User: What chemical problem does a helical face of bacterial acylphosphatase pose for a nanobody?

Expert: It mixes nonpolar side chains with charged ones, so a binder must cover greasy patches without stranding charges away from water. All structures here, and every gain, loss or tie, are computed rather than measured.

User: The target sequence is: MVSMGAEDARAAWRITGKVQGVGFRYFVARHAQILGVRGWARNLADGSVEVQARGTSAALAALERVLGEGPPHSRVERVAALPPSGSLERASSFTIESEFGWT

The starting nanobody is: QVQLQESGGGLVQAGGSLRLSCAASGITFRPDYAAWYRQTPGKQRERIAIIVLRDFTLYVDSVKGRFTISRDDAKNTMYLQMNSLIPEDTAVYYCNLEFVVPISFEEFWGRGTQVTVSS

The predicted pose of the binder on its target:
Amino acid sequence: MVSMGAEDARAAWRITGKVQGVGFRYFVARHAQILGVRGWARNLADGSVEVQARGTSAALAALERVLGEGPPHSRVERVAALPPSGSLERASSFTIESEFGWT
Amino acid sequence: QVQLQESGGGLVQAGGSLRLSCAASGITFRPDYAAWYRQTPGKQRERIAIIVLRDFTLYVDSVKGRFTISRDDAKNTMYLQMNSLIPEDTAVYYCNLEFVVPISFEEFWGRGTQVTVSS
């Protein structure tokens, strides 16, 4: 059951498939803005995308559906849950982070 | 010019049903989000049902199981089927569409339609 309440939930996902080089992170950021979700999206070295998100449970459920769709020319094969990052506590907007996260 | 027009509101006895329609013109009906809101005097407008993308629906607990949101893209129309109405459902109902565009989004609202549920 999904609630559209005022609660402050956290979630994270690893998205695999044809998801890099297709505007995936930008697609996620635009939807996060509409949903009022804070956090970030970044490419990982293995070709996947990591999304870290904070918002209401309803907004996070909607974002997860969005992740499964992806933008044109993408192909999402799996959306797998990850542990939420502690850094979400300080997120004030939704950002696109530098690629691979180690440079 | 984009316009959204709600219809189907009115007076109904408790336990009754209504079907609201929201017709869109001036735009291709391919919203990323389609939603119904309602508002009672003195309170903030509340989103009660939403379609995310094509067919993923969410409802607030107070209407879940009684209300059904749907869309017909060929008719440029969104619907809200309201069953088992109670006096607490009395409100002005608004439709809302949102389109994801580069960098941002575009948002459109209808003018609202009154629903009054008598005991």
């Amino acid at each position: 059951m999904v609630s559209m309440g005022a609660e402050d939930a956290r979630a994270a996902w690893r998205i695999t498939g044809k998801v890099q080089g297709v505007g995936f992170r930008y697609f996620v950021a635009r939807h996060a803005q509409i949903l009022g979700v804070r956090g970030w999206a970044r490419n990982l070295a293995d070709g996947s995308v990591e999304v870290q998100a904070r918002g209401t449970s309803a907004a996070l459920a909607a974002l997860e559906r969005v992740l499964g769709e992806g933008p044109p020319h993408s192909r999402v094969e799996r959306v797998a849950a990850l542990p939420p990052s502690g850094s979400l506590e300080r997120a004030s907007s939704f950002t696109i982070e530098s690629e691979f996260g180690w440079t | 010019q984009v316009q959204l027009q709600e219809s189907g509101g009115g007076l109904v006895q408790a336990g009754g049903s209504l079907r609201l329609s929201c017709a869109a013109s001036g735009i291709t009906f391919r919203p990323d989000y389609a939603a119904w809101y309602r508002q009672t005097p003195g309170k903030q407008r509340e989103r009660i049902a939403i379609i995310v993308l094509r067919d993923f629906t969410l409802y607030v607990d107070s209407v879940k199981g009684r209300f059904t949101i749907s869309r017909d893209d060929a008719k440029n129309t969104m619907y809200l089927q309201m069953n088992s109405l109670i006096p607490e459902d009395t409100a002005v109902y608004y439709c809302n569409l949102e389109f994801v565009v580069p960098i941002s989004f575009e948002e459109f609202w209808g003018r609202g339609t009154q629903v009054t549920v008598s005991s």

Numbering runs sequentially along each chain, not by an antibody scheme. What does Leu58Ile + Pro102Phe do, in the binder's CDR2 and CDR3?

Expert: The start has no reliable pose, so the old contacts are unknown. The variant ranks better and becomes the reference. Ile58 grazes target Leu35, Ala58, Ala59 and Ala62, while Phe102 finds no consistent partner. Neither change can be credited alone.

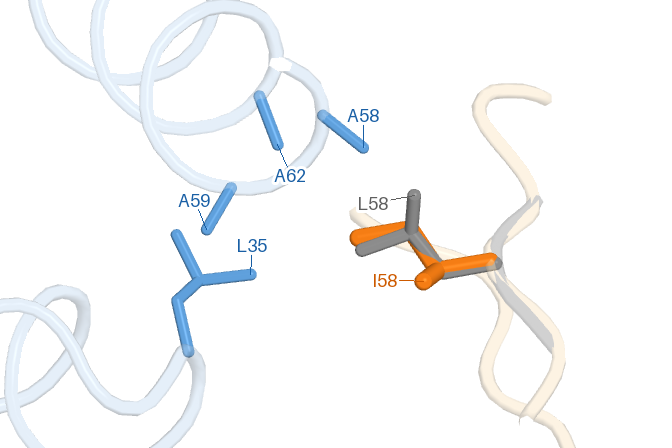
Leu58Ile near target Leu35, Ala58, Ala59 and Ala62, with the old binder overlaid on the new pose (old side chain gray, new orange, target blue). Here and below, any dashes link polar atoms that lie close in one sampled model; the text goes by what most predictions agree on, which may be fewer bonds.

User: In CDR2, Leu53 rests on target Val66 and Glu69. What about Leu53Phe?

Expert: It is predicted to bind more weakly, and no dependable pose emerges. The rigid ring may be hard to accommodate.

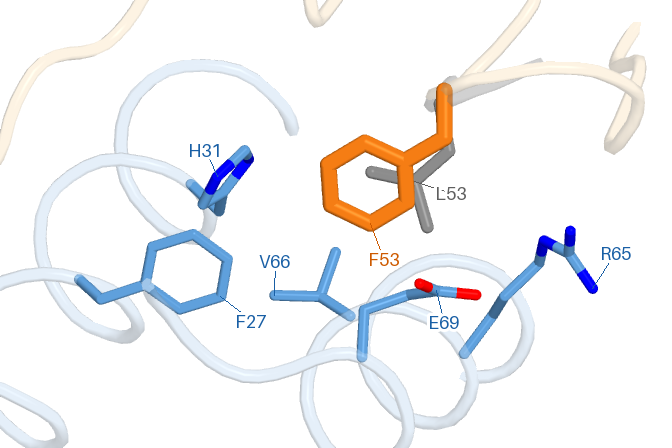
Leu53Phe with target Phe27, His31, Arg65, Val66 and Glu69.

User: And Ile103Thr, where CDR3 just brushes target Tyr26?

Expert: The change is predicted to be neutral, so Ile103 stays. Threonine packs against Tyr26, suggesting that a smaller, more polar branched residue also fits.

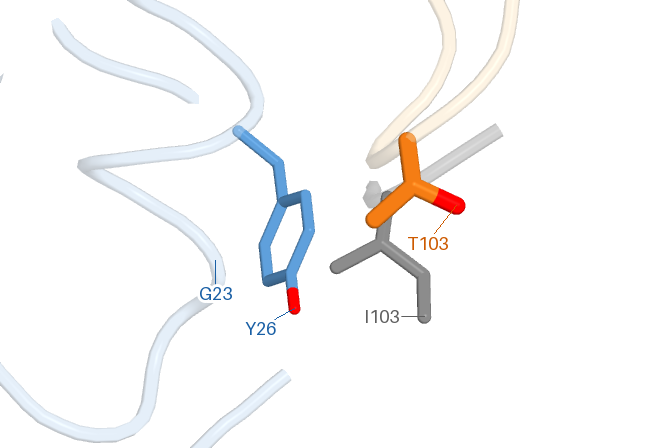
Ile103Thr beside target Gly23 and Tyr26.

User: Ile58 lightly touches the target's Leu35 and alanine cluster. How does Ile58Trp fare?

Expert: It brings a large predicted loss, with no reliable pose. The indole is probably too bulky for that spot.

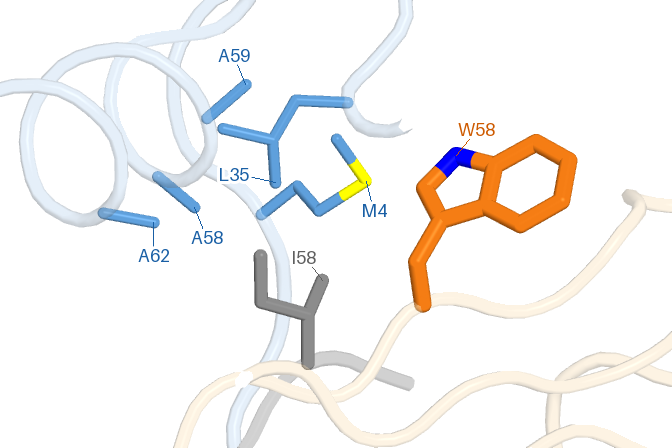
Ile58Trp with target Met4, Leu35, Ala58, Ala59 and Ala62.

User: What about Ile58Ala, at the same patch?

Expert: This ranks worse, and the pose is again uncertain. A methyl group may not reach the surface, so the position seems to suit a medium-sized side chain.

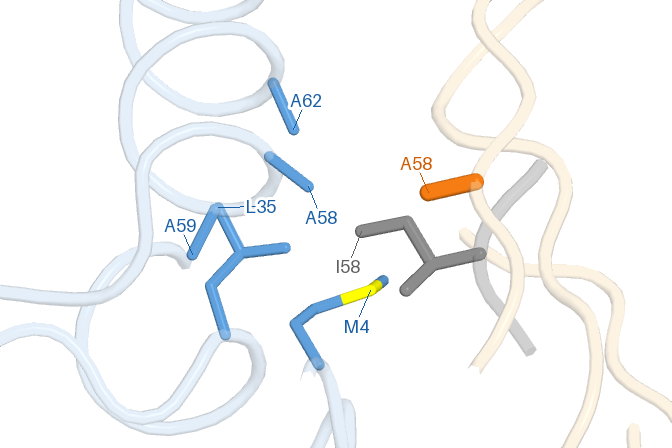
Ile58Ala with target Met4, Leu35, Ala58, Ala59 and Ala62.

User: Phe56 in CDR2 lies against target Ala61, Ala62 and Arg65. What does Phe56Leu do?

Expert: The ranking hardly moves, and Phe56 is kept. Leucine still covers Ala62 and Arg65, so nonpolar bulk probably matters more than aromaticity.

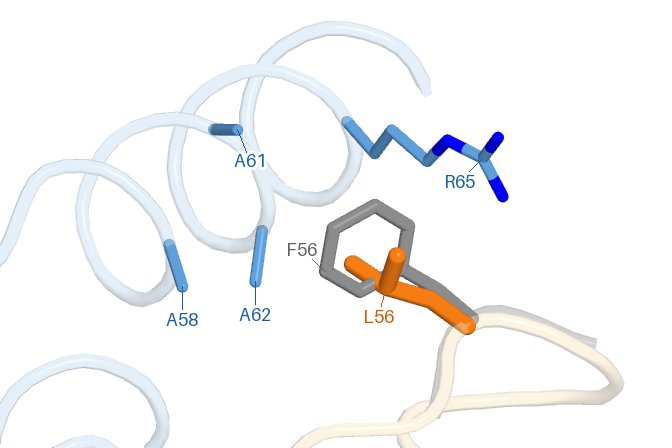
Phe56Leu against target Ala58, Ala61, Ala62 and Arg65.

User: Glu98 in CDR3 forms a salt bridge with target Arg30 and packs against Ile34. What about Glu98Ile?

Expert: It is computed to be favorable and joins the reference. Ile98 keeps the Ile34 contact without the salt bridge. The binder's Ile103 backbone gains a hydrogen bond to Arg30, while its framework Arg47 loses one to the Ile34 backbone. A hydrocarbon plausibly suits Ile34 better than a carboxylate does.

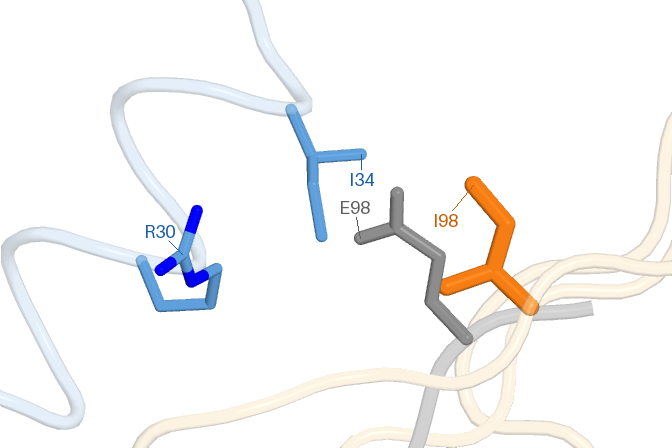
Glu98Ile beside target Arg30 and Ile34.

User: Leu53 sits on target Val66 and Glu69, and binder Asp55 pairs with target Arg65. How does Leu53Met + Asp55Tyr compare?

Expert: The pair is predicted to be deleterious. Met53 only skims target His31, Val66 and Glu69, and Tyr55 trades the salt bridge for a hydrogen bond to Glu69. Either change could be responsible.

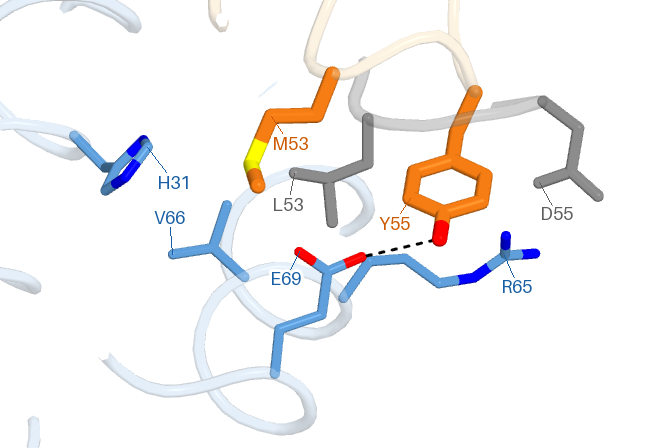
Leu53Met + Asp55Tyr with target His31, Arg65, Val66 and Glu69.

User: And Asp55Asn, at that salt bridge with Arg65?

Expert: It ranks about level, leaving Asp55 in place. Asparagine makes only slight contact with Arg65, so the charge pair appears dispensable.

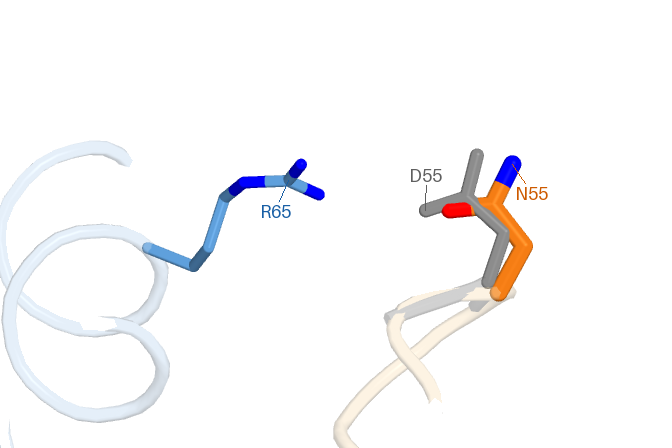
Asp55Asn beside target Arg65.

User: What does Asp55Ile do opposite the same arginine?

Expert: That is computed to be unfavorable. Isoleucine hardly reaches Arg65, and binder Arg54 loses its salt bridge to target Glu69, although Arg47 regains its hydrogen bond and binder Val52 packs against target Leu35. Since asparagine is tolerated, this CDR2 position may prefer a small polar residue.

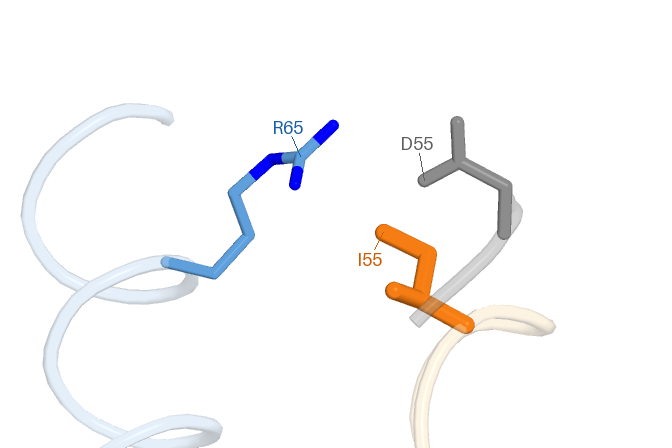
Asp55Ile beside target Arg65.

User: Asp32 in CDR1 leans on target His31. What about Asp32Asn?

Expert: No clear difference is predicted, so Asp32 remains. Asn32 has no stable contact. Binder Leu53 and Arg54 release target Glu69, and binder Val100 leaves His31, while Arg47 bonds to the Ile34 backbone and Phe102 meets target Pro72. These shifts may cancel.

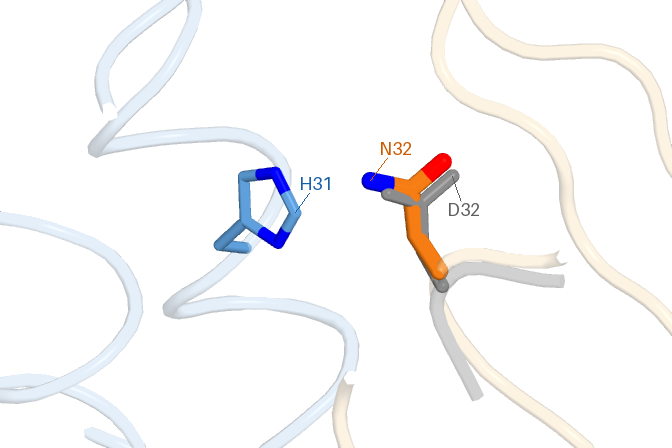
Asp32Asn near target His31.

User: Phe105 in CDR3 packs against target Arg30. How does Phe105Met do?

Expert: It is predicted to bind more tightly and becomes the reference. Met105 settles on target Ile34 instead, and the Arg54 salt bridge to Glu69 disappears. A flexible aliphatic chain may fit beside Ile34 more easily than a ring.

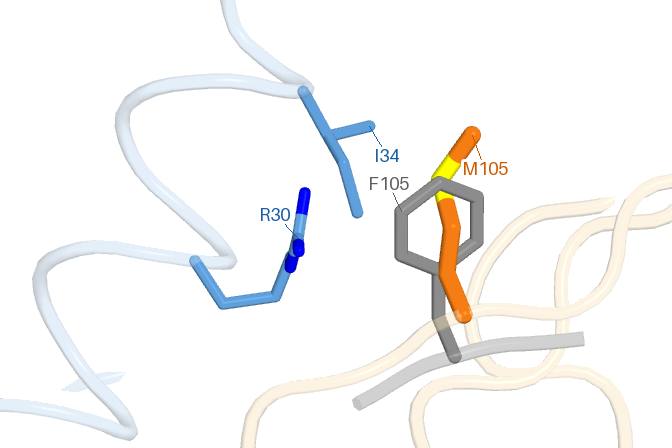
Phe105Met with target Arg30 and Ile34.

User: Tyr33 in CDR1 hydrogen-bonds to target His31 and packs against His31, Ile34 and Leu35. Val100 in CDR3 touches target Arg30 and His31. What about Tyr33Val + Val100Ile?

Expert: Together they are predicted to be neutral and are not adopted. Val33 touches only Ile34, and Ile100 keeps valine's partners. The pose shifts, and binder Val52 leaves target Ala62. The tie could hide opposing effects.

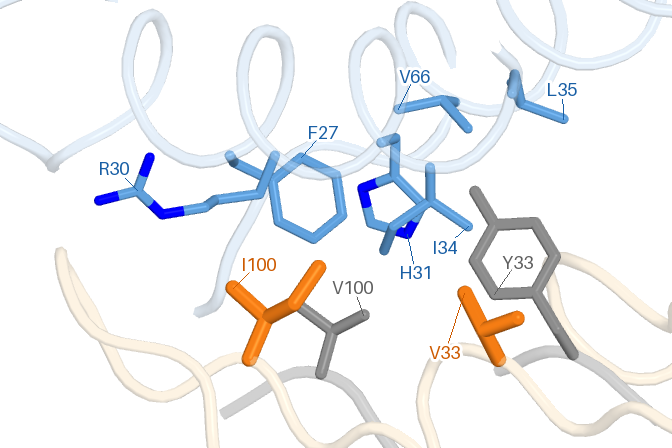
Tyr33Val + Val100Ile with target Phe27, Arg30, His31, Ile34, Leu35 and Val66.

User: Met105 rests on target Ile34. And Met105Leu?

Expert: The two rank alike, and methionine stays. Leucine reaches both Arg30 and Ile34, consistent with either aliphatic chain serving here.

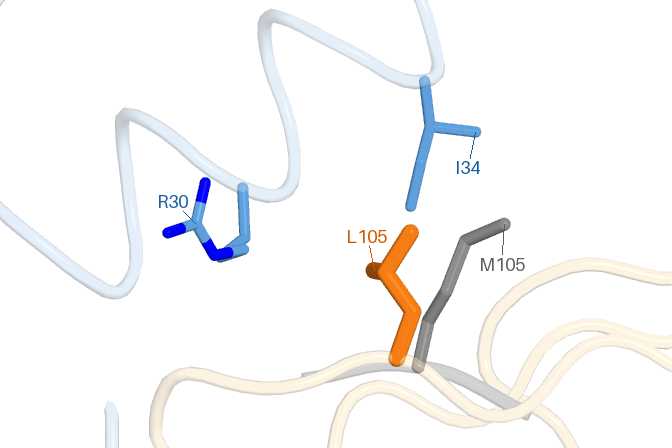
Met105Leu with target Arg30 and Ile34.

User: Asp32 contacts target His31, and Leu53 contacts target Val66 and Glu69. What does Asp32Glu + Leu53Arg do?

Expert: This variant ranks far worse. Glu32 still touches His31, and Arg53 forms a salt bridge with Glu69 but leaves Val66. A long charged chain may be costly near that valine, though the two changes cannot be separated.

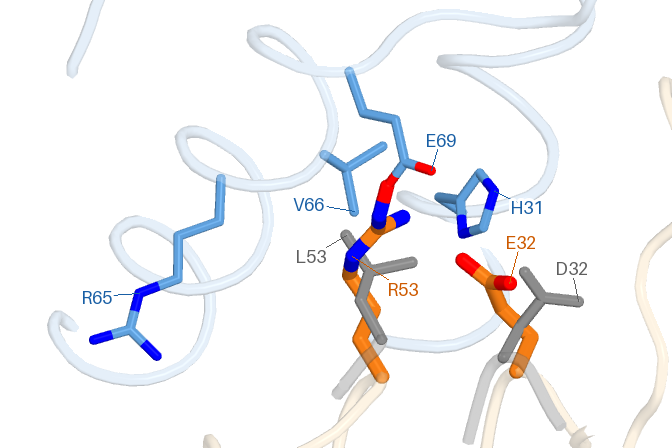
Asp32Glu + Leu53Arg with target His31, Arg65, Val66 and Glu69.

User: What about Leu53Gly, over the same Val66 and Glu69?

Expert: It shows neither a predicted gain nor a loss, and Leu53 is retained. Glycine makes no lasting contact. Leucine's packing therefore seems to add little, and the position may tolerate empty space better than extra bulk.

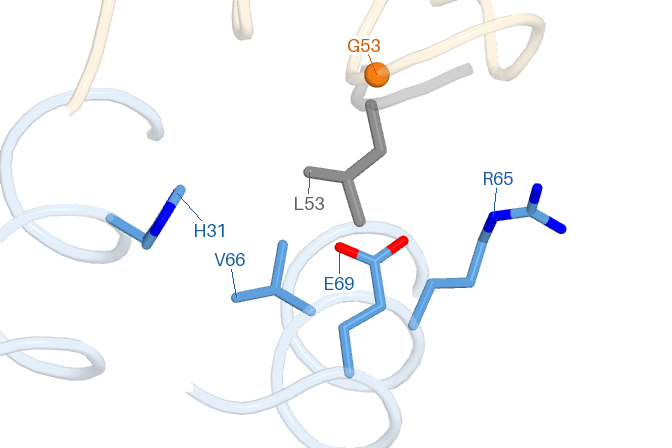
Leu53Gly with target His31, Arg65, Val66 and Glu69.

User: How does Tyr33Val fare alone, given tyrosine's contacts with target His31, Ile34 and Leu35?

Expert: It is predicted to be beneficial and is carried forward. Val33 packs only against Ile34, and binder Asp32 now hydrogen-bonds to His31. Removing the ring may let the aspartate take over that role. The earlier tie suggests that Val100Ile offsets this gain.

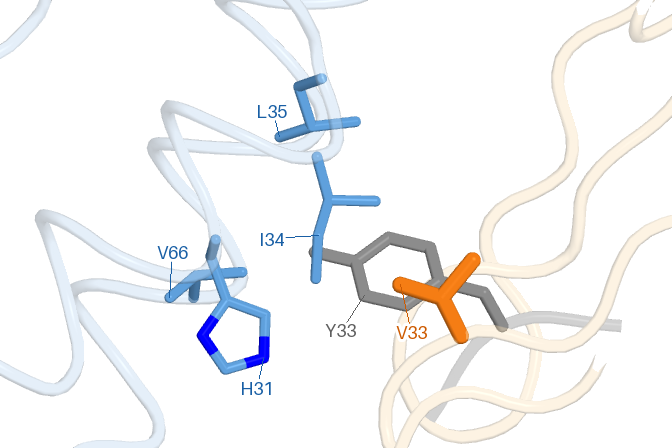
Tyr33Val with target His31, Ile34, Leu35 and Val66.

User: Which design is best overall?

Expert: The one carrying Tyr33Val + Leu58Ile + Glu98Ile + Pro102Phe + Phe105Met. It ranks far better than the start, with moderate confidence in its predicted interface.

Its sequence is: QVQLQESGGGLVQAGGSLRLSCAASGITFRPDVAAWYRQTPGKQRERIAIIVLRDFTIYVDSVKGRFTISRDDAKNTMYLQMNSLIPEDTAVYYCNLIFVVFISMEEFWGRGTQVTVSS

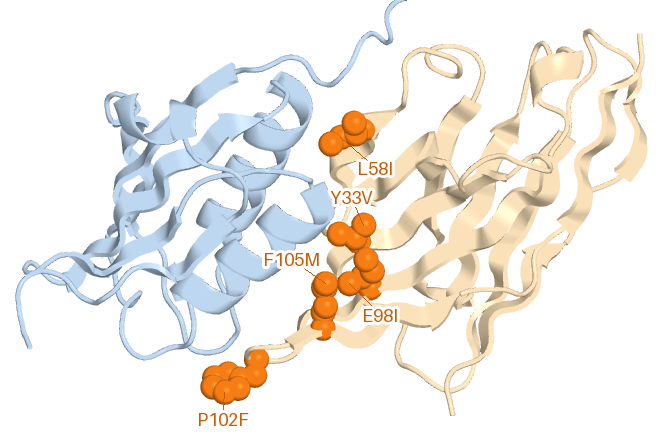
The final complex, with the target pale blue, the binder pale orange and side chains that differ from the start as orange spheres.

User: What does this target want from a binder?

Expert: The predictions favor aliphatic side chains around target Ile34: valine at binder position 33, isoleucine at 98, and methionine or leucine at 105. Nearby, binder Asp32 hydrogen-bonds to target His31, and binder Arg47 to the Ile34 backbone. Binder Val100 covers target Arg30 and His31, while Ile103 rests on target Tyr26 and offers its backbone to Arg30.

In CDR2, they favor medium-sized isoleucine at 58 against target Ala58, phenylalanine or leucine at 56 over target Ala62 and Arg65, and small polar aspartate or asparagine at 55. Binder Val52 also meets Ala62, and Leu53 lies over target Val66 and Glu69, though glycine does as well there.

They argue against tryptophan or alanine at 58, phenylalanine at 53, isoleucine at 55 and probably isoleucine at 100. Salt bridges alone are a poor guide, since fitting the nonpolar surfaces appears to matter more.